Scientist: The target is the AbiEi antitoxin C-terminal domain-containing protein from Trueperella.

Target sequence, possibly a single domain: MTLHIYQPQSLAEHHEARTLAGAGLMIDIGDIGYVGVDLCKTPESRAQLLAMRKPGKAFVRESALFIHTGWHTPQLQEQVDAVPASSIPGTDLTEVGGKFVTTLERTAIDLMANREDSVELLCLLVRAGTSVAAIEQRAYQLSTHGITRVREILTQLPRELGQPLSPSP

Starting nanobody, numbered sequentially along the chain: QVQLVESGGGLVQAGDSLRLSCAASGRTDSILVMGWFRQAPGKERERVASIFTRIGLTDYADSVKGRFTISRDNAKRTLYLQMNTLKPEDTAVYYCAALTVSLQRYWGQGTQVTVSS

Here is the predicted structure of the unmutated complex.
Amino acid sequence: MTLHIYQPQSLAEHHEARTLAGAGLMIDIGDIGYVGVDLCKTPESRAQLLAMRKPGKAFVRESALFIHTGWHTPQLQEQVDAVPASSIPGTDLTEVGGKFVTTLERTAIDLMANREDSVELLCLLVRAGTSVAAIEQRAYQLSTHGITRVREILTQLPRELGQPLSPSP
Amino acid sequence: QVQLVESGGGLVQAGDSLRLSCAASGRTDSILVMGWFRQAPGKERERVASIFTRIGLTDYADSVKGRFTISRDNAKRTLYLQMNTLKPEDTAVYYCAALTVSLQRYWGQGTQVTVSS
Repeated sequence: MTLHIYQPQSLAEHHEARTLAGAGLMIDIGDIGYVGVDLCKTPESRAQLLAMRKPGKAFVRESALFIHTGWHTPQLQEQVDAVPASSIPGTDLTEVGGKFVTTLERTAIDLMANREDSVELLCLLVRAGTSVAAIEQRAYQLSTHGITRVREILTQLPRELGQPLSPSP
Repeated sequence: QVQLVESGGGLVQAGDSLRLSCAASGRTDSILVMGWFRQAPGKERERVASIFTRIGLTDYADSVKGRFTISRDNAKRTLYLQMNTLKPEDTAVYYCAALTVSLQRYWGQGTQVTVSS
């Protein structure tokens, strides 16, 4: 699969690209350029996009979140979070589009250690295929940075978290 | 406890626009997701749109995509639903809803929207 990268060549083209990104039609990937949102609909396409910046690495934290869920901040390429795959236990890695990415569970744990809005991000990861129970099980097997805070948050969360807003009481 | 009060409903013609508001009060700091639901006579209540309160991610029912926009004013603790290109099929009582991190659900009393042809 070949990604088509748009690189503005003038101030006018740059302005148009920023306008399209602000409208949600393109993704700003920093010095690489812009990519149409329609080319980033799958986890595989998102992993391939980030691998253009950081080839041969495992994606973690916010970059793994983007790969799994499609959610991103405006400065995604300034903060491509990638590490050597050998630095992550094999049980915490999966392959997406031929690229190493932390599992949904490890991604949730890493984000919870470092972010105030982590419960909402955890909901996105649950919708992508994990559960509070699975995340909690993995958190009790790890001794990574911030794990005590992660475990404290998890003990306060209902097991059914991540369900959409229901019409019935 | 959370209290939700809707406003902005009314009678409009097909093709018109209308903006609903929902004022939230009480213990609003624990709200995870807010949304709009609607119920037409003889039908089940259905989700129209929802928004995560901190990250701002939205979701819409297929029947309203491109016509309705959910938004929130964090400073005023107010949820909005902008409804454009209204159709008679949009006629319903519209309810504001909130879901907390403990999965407690709160509902407003509803506001009637009637779209005539």

All structures and changes in binding here come from computation, not measurement.

The first step makes the binder mutations R54N and V101M. What happens?

Colleague: R54, in CDR2, lies against target E120 and forms a backbone hydrogen bond with it. V101, in CDR3, only grazes target V119, P158 and L161. Computed binding goes down. The variant has no reliable pose, so contacts cannot explain the loss, and the starting design stays.

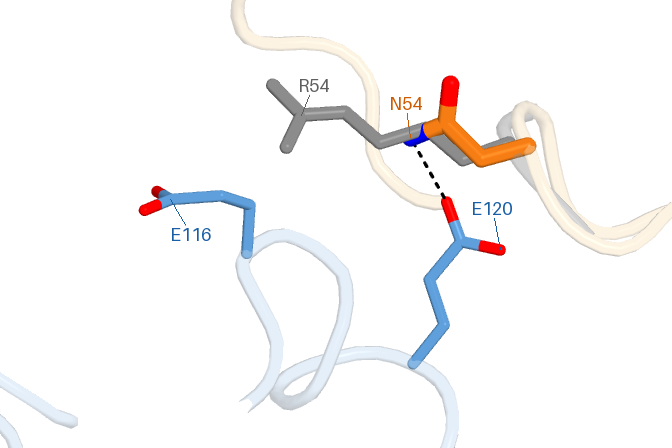
Binder mutation R54N near target E116 and E120, with the old side chain gray, the new one orange and target residues blue. Each close-up shows one of several predicted models, with close polar atoms joined by dashes; only those that persist from model to model count as bonds in the text.

Scientist: What about T53K on its own?

Colleague: The binder's T53, in CDR2, hydrogen-bonds to target E120. Lysine is strongly disfavored by the calculation. Losing that bond may matter in this background, but without a trustworthy model of the complex, that is a guess.

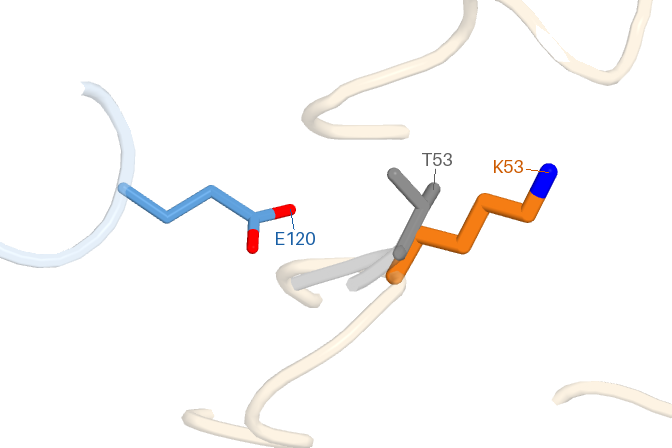
Binder mutation T53K beside target E120.

Scientist: Suppose the binder gets T53Y together with S50E.

Colleague: Again the threonine bonded to target E120 is replaced, while S50, also in CDR2, has no consistent partner. The pair comes out ahead in the prediction and becomes the best design so far. E50 forms a salt bridge with target R127. Y53 hardly reaches target E120, but the binder's R54 now makes a salt bridge there. Better charge pairing is a likely reason, though neither mutation can be credited alone.

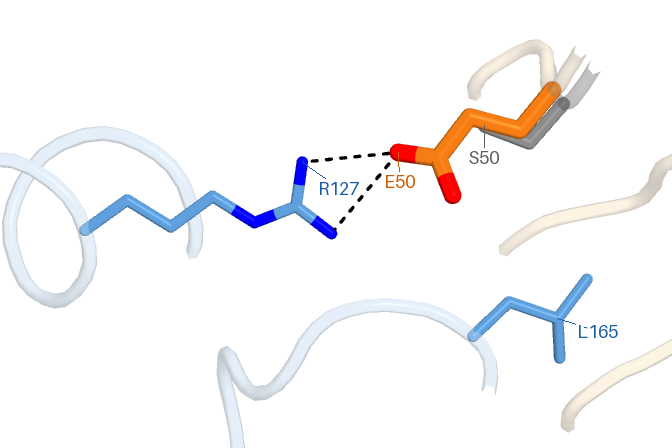
Binder mutation S50E with target R127 and L165.

Scientist: With those carried forward, what does A97I do?

Colleague: The binder's A97, in CDR3, just brushes target L165. Computed binding goes up, and I97 is kept. Isoleucine packs against L165, as E50 now does too. The binder's R105 trades packing on target S166 for a hydrogen bond to its backbone and contact with S168. The larger hydrophobic side chain probably fills space beside L165 that alanine leaves empty.

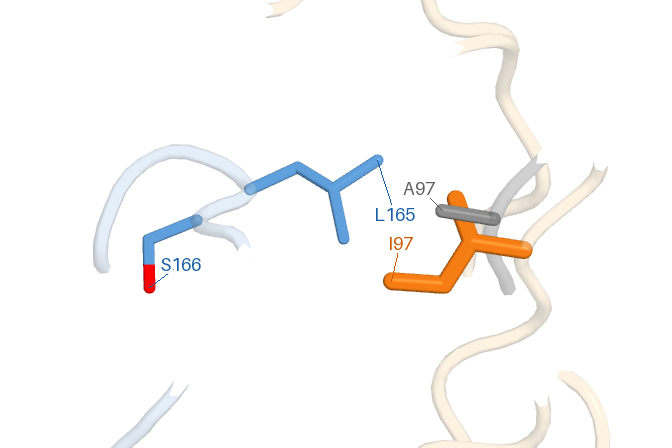
Binder mutation A97I next to target L165 and S166.

Scientist: And L32W, in the binder's CDR1?

Colleague: L32 rests against E120 and C123 on a target helix. The predicted effect is strongly negative. Tryptophan keeps C123 but leaves E120 for target L161 and G162. The binder's Y53 and R105 gain hydrogen bonds, yet its I55 loses target L124. The bulky ring may disturb how the neighboring CDR2 sits on the helix.

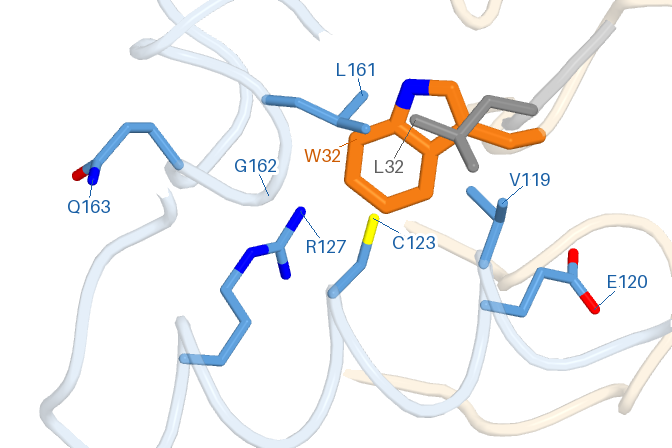
Binder mutation L32W among target V119, E120, C123, R127, L161, G162 and Q163.

Scientist: How does the binder fare with Y53K?

Colleague: Y53 has only a glancing contact with target E120. Computed binding is essentially unchanged, so tyrosine stays. Lysine is just as peripheral, although the binder's R54 gains a salt bridge with target D117. Lysine is therefore tolerated here, unlike in the starting design, perhaps because E50 and I97 now support the interface.

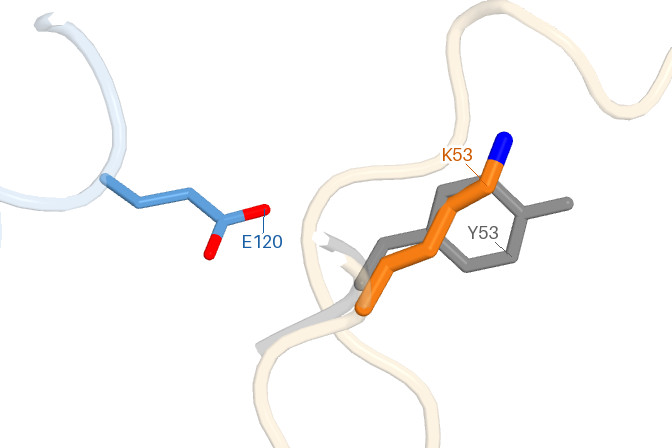
Binder mutation Y53K near target E120.

Scientist: This step combines L32M and I97V in the binder. What is the prediction?

Colleague: L32 contacts target E120 and C123, and I97 leans on target L165. The pair falls far behind the best design so far. Methionine touches C123 and L161, no longer E120, and valine scarcely reaches L165. The binder's V101 picks up target V119, while its R105 loses target S168. Looser packing at either mutated site could be responsible.

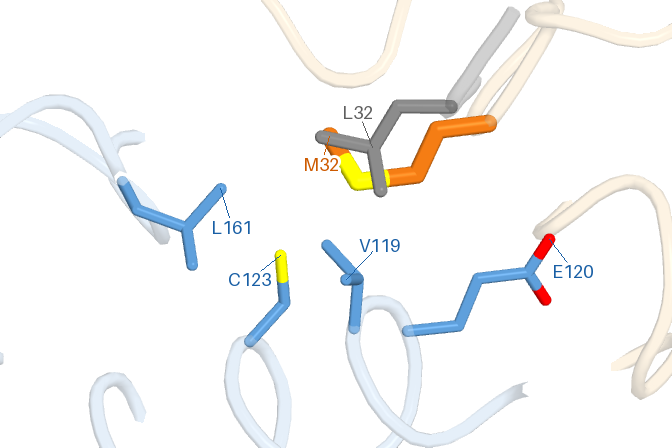
Binder mutation L32M with target V119, E120, C123 and L161.

Scientist: What if the binder takes Y53R?

Colleague: The tyrosine, as before, only skims target E120. The predicted effect is neutral, and Y53 remains. Arginine also makes little contact, despite its complementary charge. Tyrosine, lysine and arginine all fare alike in this background, suggesting that this side chain contributes little directly.

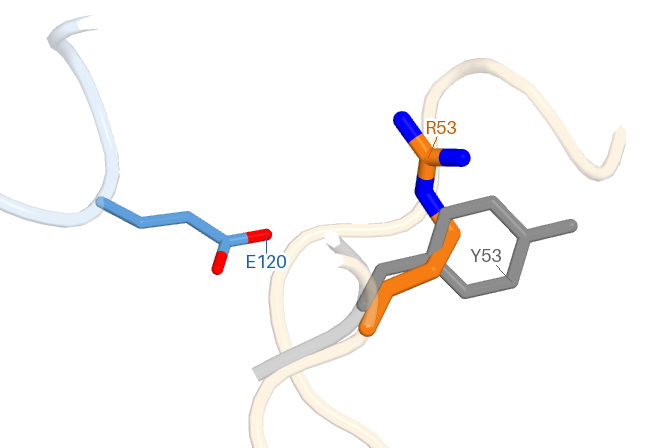
Binder mutation Y53R alongside target E120.

Scientist: How about I97V with R105F, both in the binder's CDR3?

Colleague: I97 sits against target L165, while R105 hydrogen-bonds to target S166, including its backbone, and lies along S168. Computed binding goes down sharply. Phenylalanine packs against L165 and S166, but its ring cannot supply those hydrogen bonds, and valine again falls almost out of reach of L165. Both steps containing I97V do poorly, which casts suspicion on it, but neither isolates it.

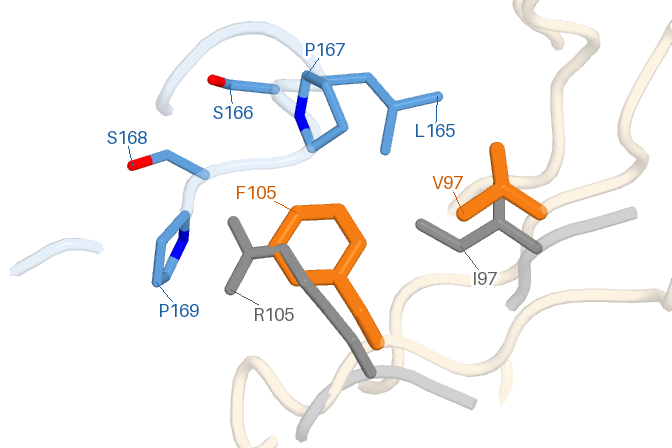
Binder mutations R105F and I97V beside target L165, S166, P167, S168 and P169.

Scientist: What comes of F52R and R54M in the binder's CDR2?

Colleague: F52 covers E120, C123, L124 and R127 on the target helix. R54 holds target E120 through packing, a backbone hydrogen bond and a salt bridge. The calculation heavily disfavors this pair and gives no dependable pose. Chemistry suggests possible costs: a charge lands on a partly hydrophobic patch, and methionine cannot form the salt bridge.

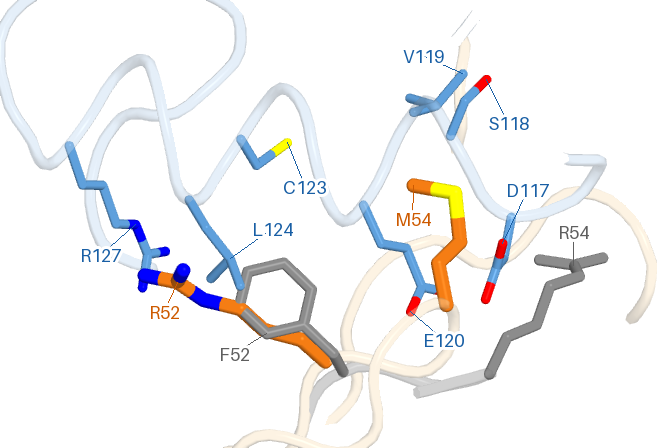
Binder mutations F52R and R54M, laid onto the earlier design's pose, with target D117, S118, V119, E120, C123, L124 and R127.

Scientist: And if the binder gets G35E and I97G?

Colleague: G35, in CDR1, is at the edge of contact with target L165, which I97 presses against. The variant comes out far behind in the prediction. It adopts a different pose, in which neither new residue has a lasting contact with the target. Removing a hydrophobic side chain and adding a charge nearby plausibly spoils the place where L165 sits.

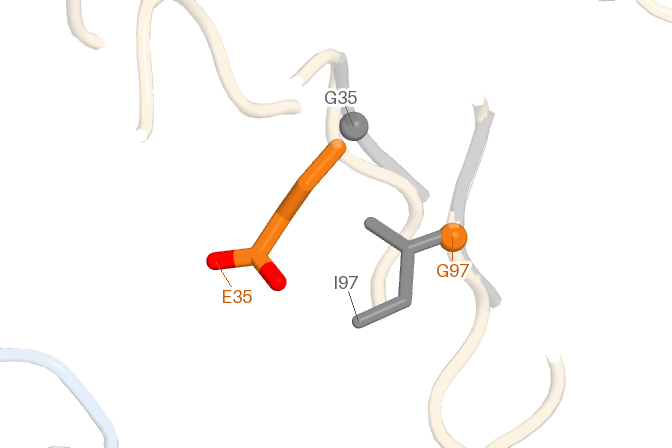
Binder mutations I97G and G35E, with the old binder laid onto the new pose.

Scientist: Take binder mutations F52Y and L103R. Which way do they go?

Colleague: F52 spans the target helix from E120 to R127, and L103, in CDR3, meets target loop residues P158, E160 and L161. The predicted effect is large and negative. Y52 gives up L124 and R127, reaching target L161 and hydrogen-bonding to the backbone of G162. R103 bonds to the backbone of target T155 and Q156 but comes near the like charge of R159. Despite some gains elsewhere, the binder's L32, I55 and I97 lose target C123, L121 and L165, respectively. The new hydrogen bonds seem not to repay the lost packing and possible repulsion.

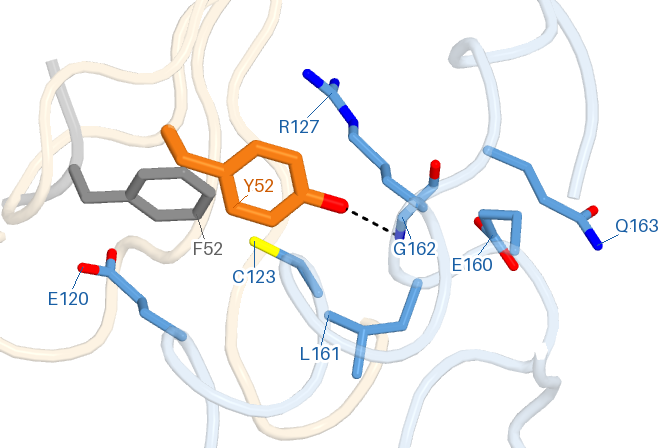
Binder mutation F52Y among target E120, C123, R127, E160, L161, G162 and Q163.

Scientist: What does L57V do in the binder's CDR2?

Colleague: L57 nestles against target W71 and L124. Valine is favored by the calculation and joins the best design so far. It keeps the same partners, and the binder's framework residue R47 gains contact with target L165. The shorter side chain may let the binder settle better, but the contacts do not clearly explain the gain.

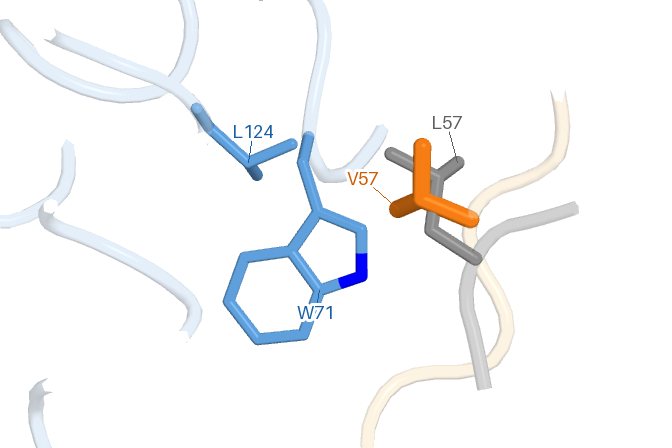
Binder mutation L57V against target W71 and L124.

Scientist: From there, what about G35K?

Colleague: The binder's G35 makes only faint contact with target L165. Computed binding goes down steeply, and no convincing pose emerges. Both charged replacements tried here occur in poor variants, so space or polarity near L165 may be limiting, although only lysine is tested alone.

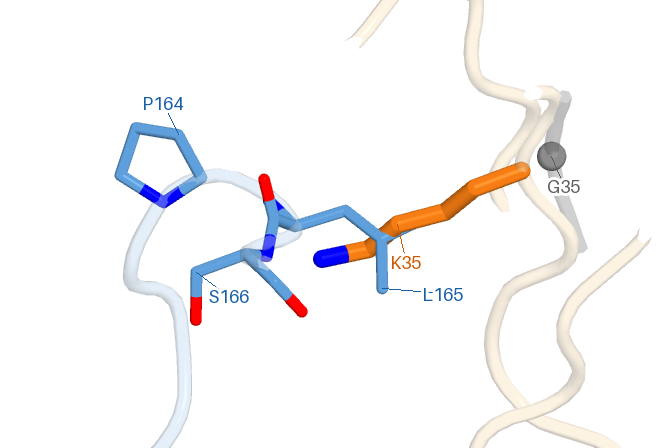
Binder mutation G35K, laid onto the earlier design's pose, near target P164, L165 and S166.

Scientist: How do S30D and L32W fare together in the binder's CDR1?

Colleague: S30 has no regular contact with the target, whereas L32 touches target E120 and C123. The combination is strongly disfavored by the calculation. Its pose is too uncertain to interpret. Since L32W alone has a large negative predicted effect in an earlier step, tryptophan is the likelier cause, and the role of D30 is unknown.

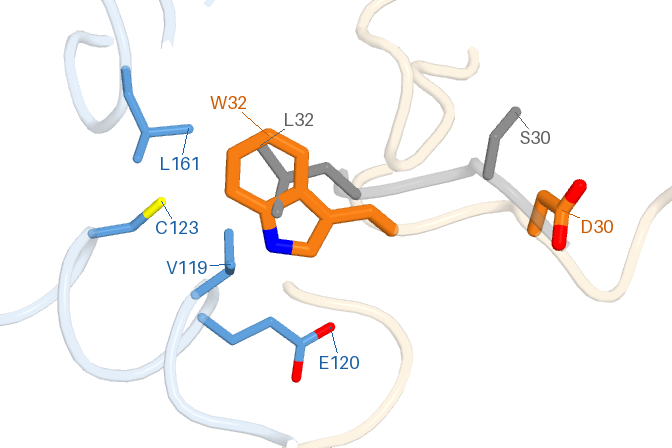
Binder mutations L32W and S30D with target V119, E120, C123 and L161.

Scientist: Which design is best overall?

Colleague: The one carrying S50E, T53Y, L57V and A97I. It comes out far ahead of the start in the prediction, with a confidently modelled interface.

Its sequence is: QVQLVESGGGLVQAGDSLRLSCAASGRTDSILVMGWFRQAPGKERERVAEIFYRIGVTDYADSVKGRFTISRDNAKRTLYLQMNTLKPEDTAVYYCIALTVSLQRYWGQGTQVTVSS

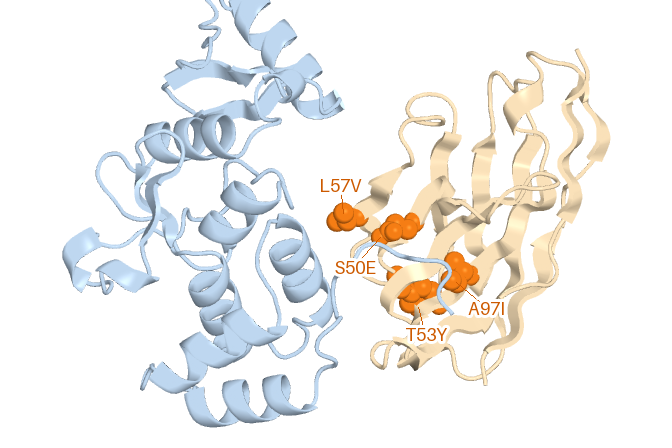
The whole final complex, with the target pale blue, the binder pale orange and side chains that differ from the start as orange spheres.

Scientist: So what does this target want from a binder?

Colleague: The predictions favor a binder that covers both the target helix around E120 to R127 and the loop from P158 to P169. On the helix, they favor hydrophobic side chains of fitting size: leucine at binder position 32, phenylalanine at 52, and I55 and V57 against target L124 and nearby W71. Complementary charges flank that patch, with binder E50 facing target R127 and binder R54 facing target E120. With E50 and I97 present, position 53 accepts tyrosine, lysine or arginine.

On the loop, target L165 is central, surrounded by the binder's F37, R47, E50, I97 and L99, with isoleucine favored over alanine at 97. The binder's L103 covers target P158 and L161, its F37 and W107 meet target P167, and its R105 supplies hydrogen bonds to target S166.

The clearest things to avoid in the binder are tryptophan at 32 and lysine in place of G35. Less certainly, because the mutations come in pairs, the predictions disfavor shrinking I97 or replacing F52, R54, L103 or R105. Overall, they favor snug hydrophobic packing on the helix and around L165, with matched charges at its edges.